# Editing a minibinder against ClpS

The target is the ATP-dependent Clp protease adapter ClpS from Sinorhizobium.

Target sequence: MSDNDAAAKPKIKTKPKLERPRLYKVMLVNDDYTPREFVVMVLKAVFHMSEETGYRVMMTAHKLGTSVVVVCARDIAESKAKEATELGKEAGFPLLFTTEPEE

Starting binder: SIREMERELKRLIRELRRLYREMKQNGIDPDILEDVRAMIRRLARRAKRATSERDIRQLISMAEAYIRLYRALLRLQRRRQRRRRR

Folding the sequences together gives this model.
């Protein structure tokens, strides 16, 4: 449909579509207990980062408190954040990845 | 005892090496595999130098954490392989 107003004279109840895709950031939250190399390994395994990129993201979180890991669709962001956080939890670390809207 | 703790640590390091081989067999990314191998080597070197009960206990705790991580990575890899086949 090229134009909703132009295409429809009849009253069709369509769901309002916010066609701006609502993107979400996955955030790495700094903590003082998870070893740096562990954080980098999780970033490589879950988010497919290179060693260099993973180290940079980890160091940004260390310096600023949080770091943006990826921006993607909500379902993917939430799934990846949960997966990465669970890896830390399974190993006994307080590693935390959260999600928030990009705006 | 220290002897029991040293035997436990050696057993955990053997399990880590077994997990490394399983990860390699399951197609874990070579960059990740190198990180795993390097960590195991570092742990083994520290195990040889450890002289106190506290140091050995700390190394056991580290080994156990990495065993759990590597098992979780293997589970993740197997899930990815199932999705790829579908």
């Amino acid at each position: 449909m090229s134009d909703n107003d132009a295409a429809a004279k009849p009253k069709i109840k369509t769901k309002p579509k916010l066609e701006r895709p609502r993107l979400y950031k996955v955030m790495l939250v700094n903590d003082d207990y998870t070893p740096r190399e562990f954080v980098v390994m999780v970033l490589k395994a879950v988010f497919h980062m290179s060693e260099e990129t993973g180290y940079r993201v980890m160091m940004t979180a260390h310096k600023l408190g949080t770091s943006v890991v990826v921006v993607c669709a909500r379902d993917i962001a939430e799934s990846k954040a949960k997966e990465a956080t669970e890896l830390g939890k399974e190993a006994g670390f307080p590693l935390l990845f959260t999600t928030e809207p990009e705006e | 005892s220290i002897r029991e703790m040293e035997r436990e640590l050696k057993r955990l390091i053997r399990e880590l090496r077994r997990l490394y081989r399983e990860m390699k067999q399951n197609g874990i990314d070579p960059d990740i595999l190198e990180d795993v191998r390097a960590m195991i080597r570092r742990l083994a070197r520290r195990a040889k130098r450890a002289t106190s009960e506290r140091d050995i206990r700390q190394l056991i705790s580290m080994a156990e954490a990495y065993i759990r991580l590597y098992r979780a990575l293997l589970r993740l890899q197997r899930r990815r392989q199932r999705r790829r086949r579908r």

Every structure and outcome here is computed, and none comes from a binding experiment.

## Trial 1: D35E

Binder D35 forms a salt bridge with target K44 and lies near the like charge of target E51. What does lengthening it to glutamate do?

Result: The predicted effect is negative, and the variant has no reliable docked structure. The longer side chain may fit poorly or bring its charge nearer E51.

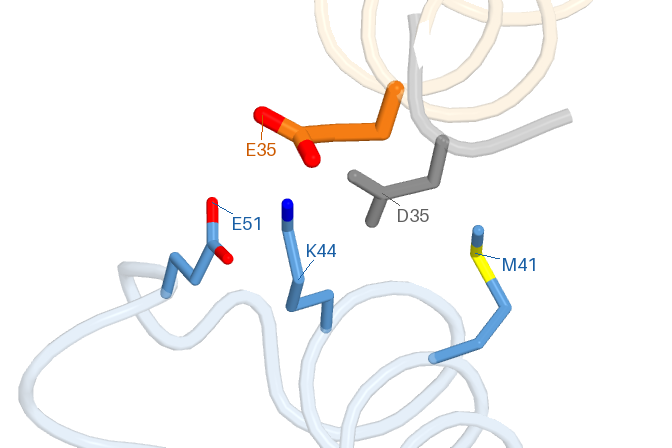
D35E near target M41, K44 and E51, with the old side chain gray, the new one orange and target residues blue. Here and below, any dashes link polar atoms that lie close in one sampled model; the text goes by what most predictions agree on, which may be fewer bonds.

## Trial 2: R68L

Binder R68 rests against target E90 and A91 and hydrogen-bonds to their backbone. How does leucine compare?

Result: Predicted binding is about the same, so the reference, the best design so far, keeps R68. Leucine touches both residues without the hydrogen bonds, suggesting that nonpolar contact is enough here.

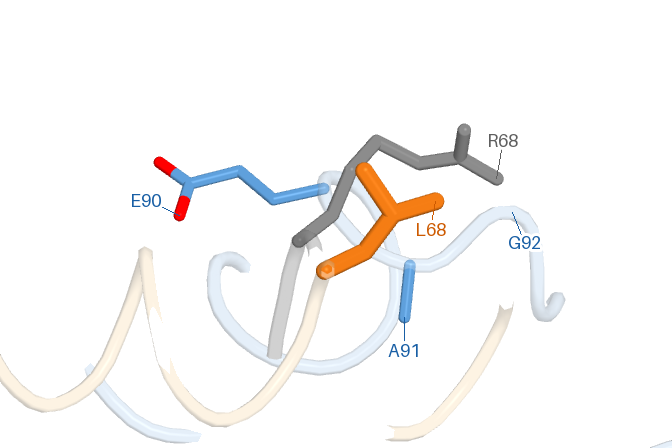
R68L beside target E90, A91 and G92.

## Trial 3: R75E

Binder R75 makes a salt bridge with target E90. What happens when its charge is reversed?

Result: The predicted effect is neutral, and R75 stays. E75 has no lasting target contact, while binder Y66 gains contact with target F38 and binder Y70 leaves target M41. The salt bridge appears dispensable.

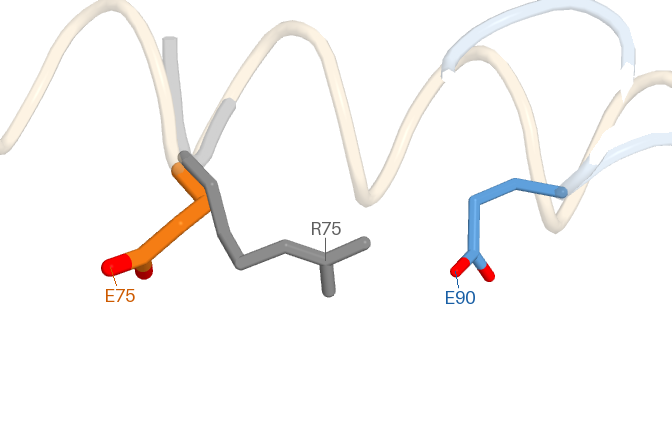
R75E with target E90.

## Trial 4: A72L

Binder A72 only grazes target L87 and E90. What does a larger hydrophobic side chain do here?

Result: The modelled interface deteriorates sharply, with no dependable binding arrangement. The binder's third helix probably lies too close to the target to admit leucine.

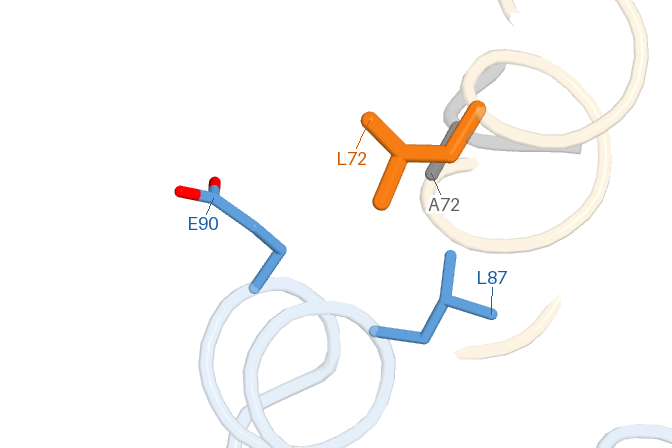
A72L facing target L87 and E90.

## Trial 5: V36L

Binder V36, in the second helix, brushes target M41. How does the design fare with leucine?

Result: The variant is expected to be a weaker binder, and its placement is uncertain. So light a contact explains little, though valine's shape may matter to how the binder's helices sit.

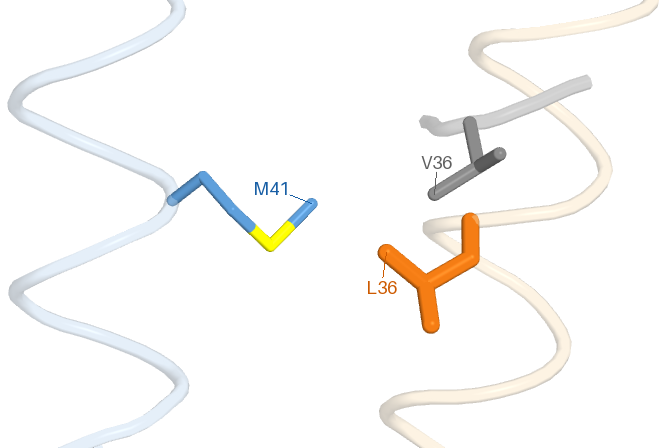
V36L next to target M41.

## Trial 6: L73N

Binder L73 lies against target L87. What follows from a polar residue of similar size?

Result: This design is predicted to bind much more weakly and finds no convincing position on the target. Asparagine would likely shed water without finding hydrogen-bond partners on this nonpolar surface.

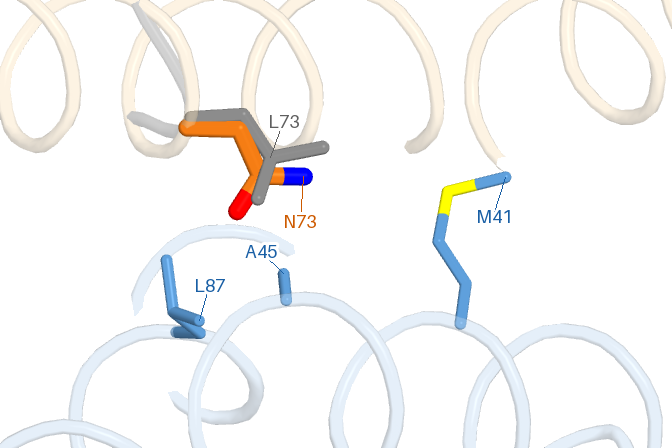
L73N laid onto the reference's pose, with target M41, A45 and L87.

## Trial 7: I32V

Binder I32 contacts target A45. Does shortening it by one carbon matter?

Result: The prediction hardly changes, and I32 remains. V32 touches target M41, K44 and A45. Binder D35 also meets M41, while binder Y70 loses it. Either branched side chain seems to suit this spot.

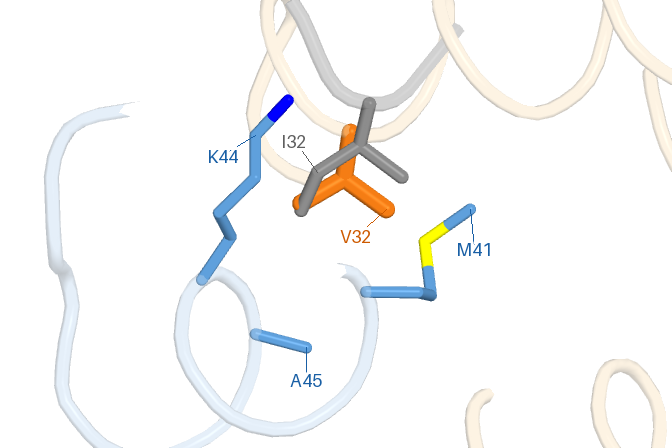
I32V with target M41, K44 and A45.

## Trial 8: L73I

Isoleucine has the same atoms as binder L73 but branches nearer the backbone. How does it fare in leucine's place against target L87?

Result: The modelled interface improves, and L73I enters the reference. I73 reaches target M41 and A45 as well as L87. Binder M39 and Y66 gain contact with target E37 and F38 respectively, while binder L76 loses target E83. Isoleucine's shape probably matches this hydrophobic patch more closely.

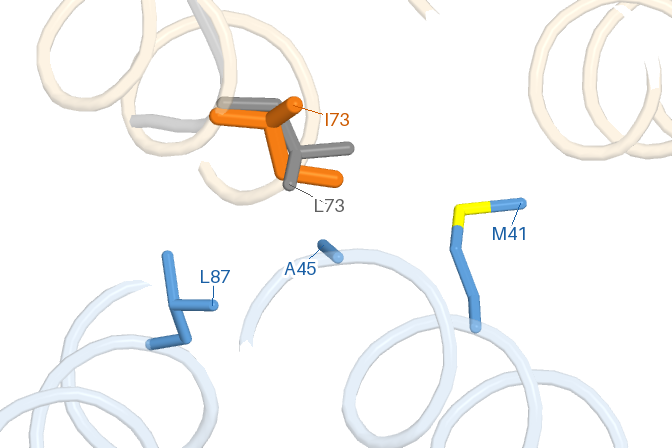
L73I among target M41, A45 and L87.

## Trial 9: V36A

In the current reference, binder V36 sits against target M41. What does trimming it to alanine do?

Result: The predicted effect is strongly negative, with no trustworthy complex. Since leucine also does worse, the position seems to need valine's particular size and shape.

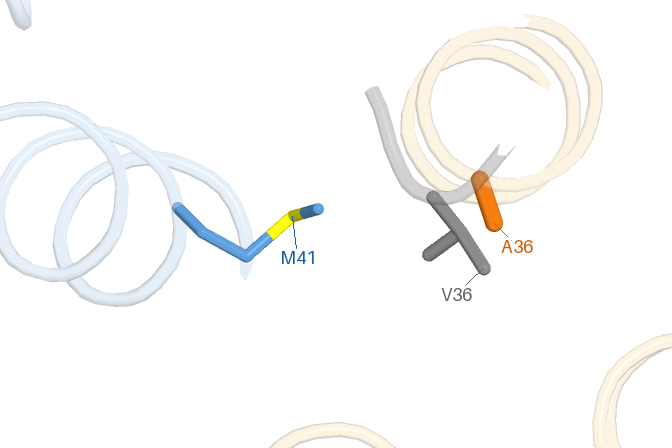
V36A next to target M41.

## Trial 10: A72I

Binder A72 now rests on target E90. What happens with isoleucine in its place?

Result: The variant is expected to be a far weaker binder, and it does not dock reliably. As with leucine, the added bulk likely holds the helix away from the target.

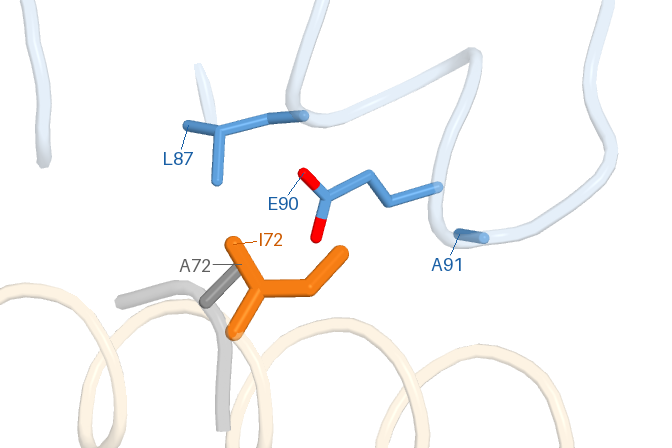
A72I facing target L87, E90 and A91.

## Trial 11: L69T

Binder L69 nestles against target F38 and L87. How does the smaller, more polar threonine compare?

Result: The modelled interface deteriorates greatly, leaving the binder's position unresolved. Threonine probably underfills this site and places a hydroxyl among hydrophobic side chains.

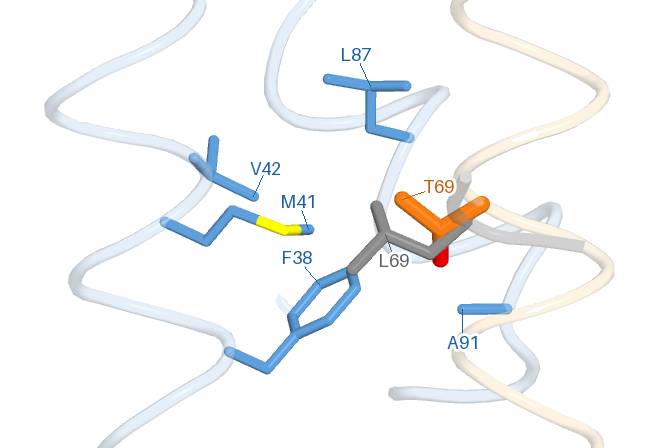
L69T with target F38, M41, V42, L87 and A91.

## Trial 12: D35S

Binder D35 pairs with target K44 but sits near the negative charge of target E51. What does a small, neutral serine do?

Result: The design is predicted to bind more tightly, and D35S is carried forward. S35 hydrogen-bonds to both K44 and E51, and binder D31 takes up a salt bridge with K44. Binder Y66 gains a hydrogen bond to the backbone of target F38.

Some contacts go: binder M39 with target E37, binder I73 with target L87, and the hydrogen bond from binder R68 to the target E90 backbone. The gain plausibly comes from replacing repulsion with a hydrogen bond, since a hydroxyl can both donate and accept.

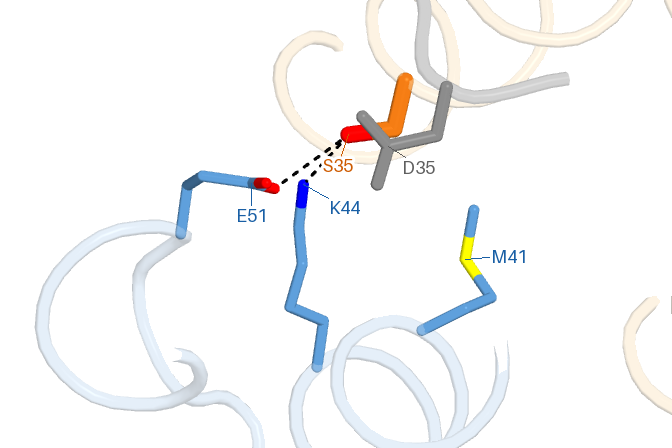
D35S near target M41, K44 and E51.

## Trial 13: R80F

Binder R80 hydrogen-bonds to the backbone of target A45 and lies near the like charge of target K80. What follows from an uncharged aromatic ring?

Result: The predicted effect is negative. F80 makes no persistent target contact. Losing the hydrogen bond, with no packing in return, may outweigh any relief from repulsion.

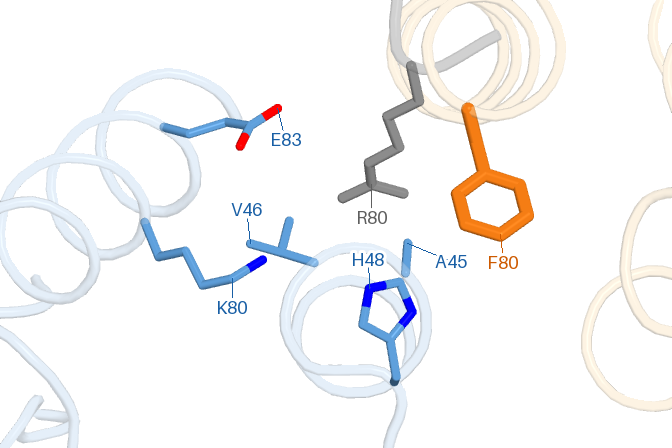
R80F with target A45, V46, H48, K80 and E83.

## Trial 14: S35E

Binder S35 hydrogen-bonds to target K44 and E51. How does glutamate fare in the current reference?

Result: Predicted binding is much weaker, and no credible complex emerges. Glutamate likely crowds the site and restores a negative charge beside E51.

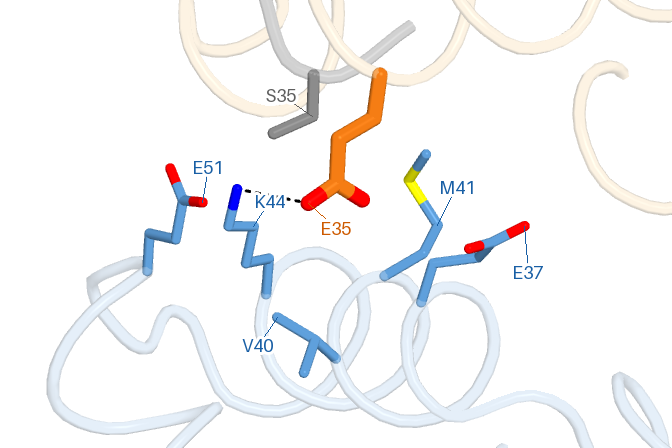
S35E near target E37, V40, M41, K44 and E51.

## Trial 15: S35R

What if binder S35, the partner of target K44 and E51, becomes a positively charged arginine?

Result: The variant is expected to be a much weaker binder, with no settled placement. Arginine could attract E51 but would repel K44. Long side chains of either charge do poorly here, which points to limited room.

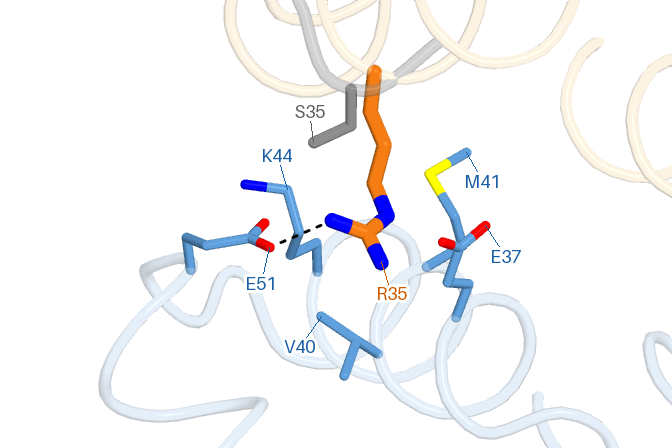
S35R near target E37, V40, M41, K44 and E51.

## Trial 16: Y66W

Binder Y66 leans on target F38 and hydrogen-bonds to its backbone. What does tryptophan's larger ring system do?

Result: The predicted effect is positive, and the reference takes on Y66W. W66 spreads across target E37, F38 and M41. Binder R68 hydrogen-bonds to the target A91 backbone, and binder I73 regains target L87. Broader packing probably more than repays the loss of tyrosine's hydrogen bond.

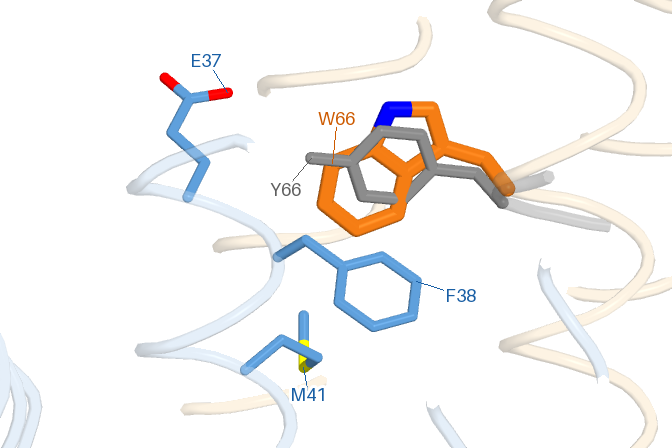
Y66W with target E37, F38 and M41.

## Trial 17: A72G

Binder A72 touches target E90. What happens when its side chain is removed altogether?

Result: The modelled interface improves, and A72G is kept. G72 only skims target L87. Binder R68 loses its hydrogen bond to target A91, and binder I73 loses L87, so the contacts do not explain the gain. Glycine usually destabilizes a helix, but here it may allow a closer approach, consistent with the poor showing of leucine and isoleucine.

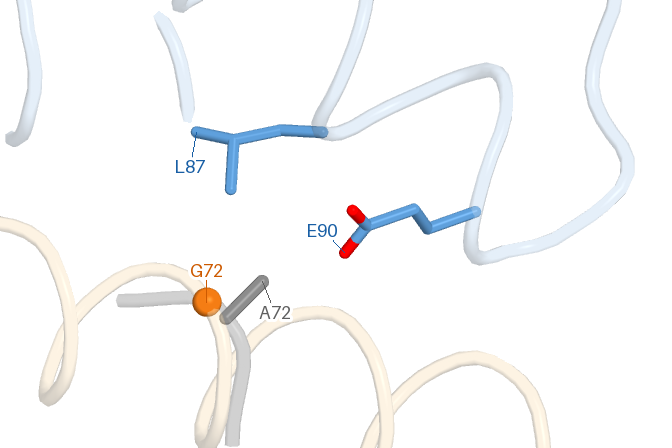
A72G facing target L87 and E90.

## The final design

The best design overall carries D35S, Y66W, A72G and L73I. It is predicted to bind much more tightly than the starting binder, with a confidently modelled interface.

Final sequence: SIREMERELKRLIRELRRLYREMKQNGIDPDILESVRAMIRRLARRAKRATSERDIRQLISMAEAWIRLYRGILRLQRRRQRRRRR

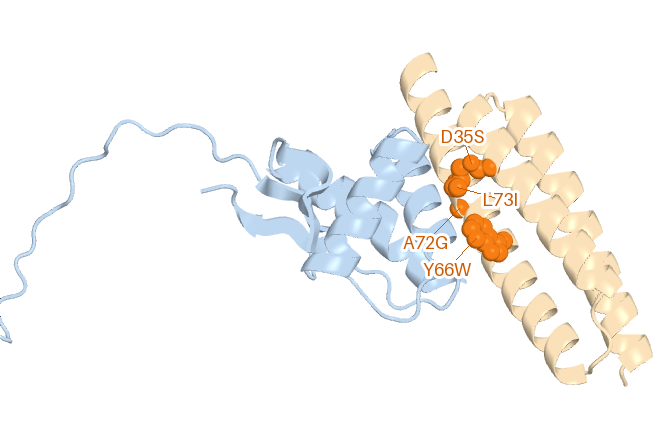
The final complex, with the target pale blue, the binder pale orange and side chains that differ from the start as orange spheres.

## What the predictions favor against ClpS

The predictions favor hydrophobic side chains shaped to the patch formed by target F38, M41, A45 and L87. Binder L69 and I73 cover it, W66 adds a broad ring over target E37 and F38, and either isoleucine or valine serves at binder position 32. Polar replacements at binder positions 69 and 73 are best avoided.

Size matters at neighboring binder positions. Glycine does best at 72, where bulky residues are heavily penalized, and valine beats both leucine and alanine at 36. Position 35 favors a small, neutral hydrogen-bonding residue between target K44 and E51, with binder D31 supplying the salt bridge to K44. Long charged side chains are disfavored at 35.

The rim is more forgiving in places: binder position 68 accepts leucine and 75 accepts a reversed charge, though 80 prefers arginine to phenylalanine. The final model also has salt bridges from binder R42 and R79 to target E37 and E83 respectively, but no trial tests their importance.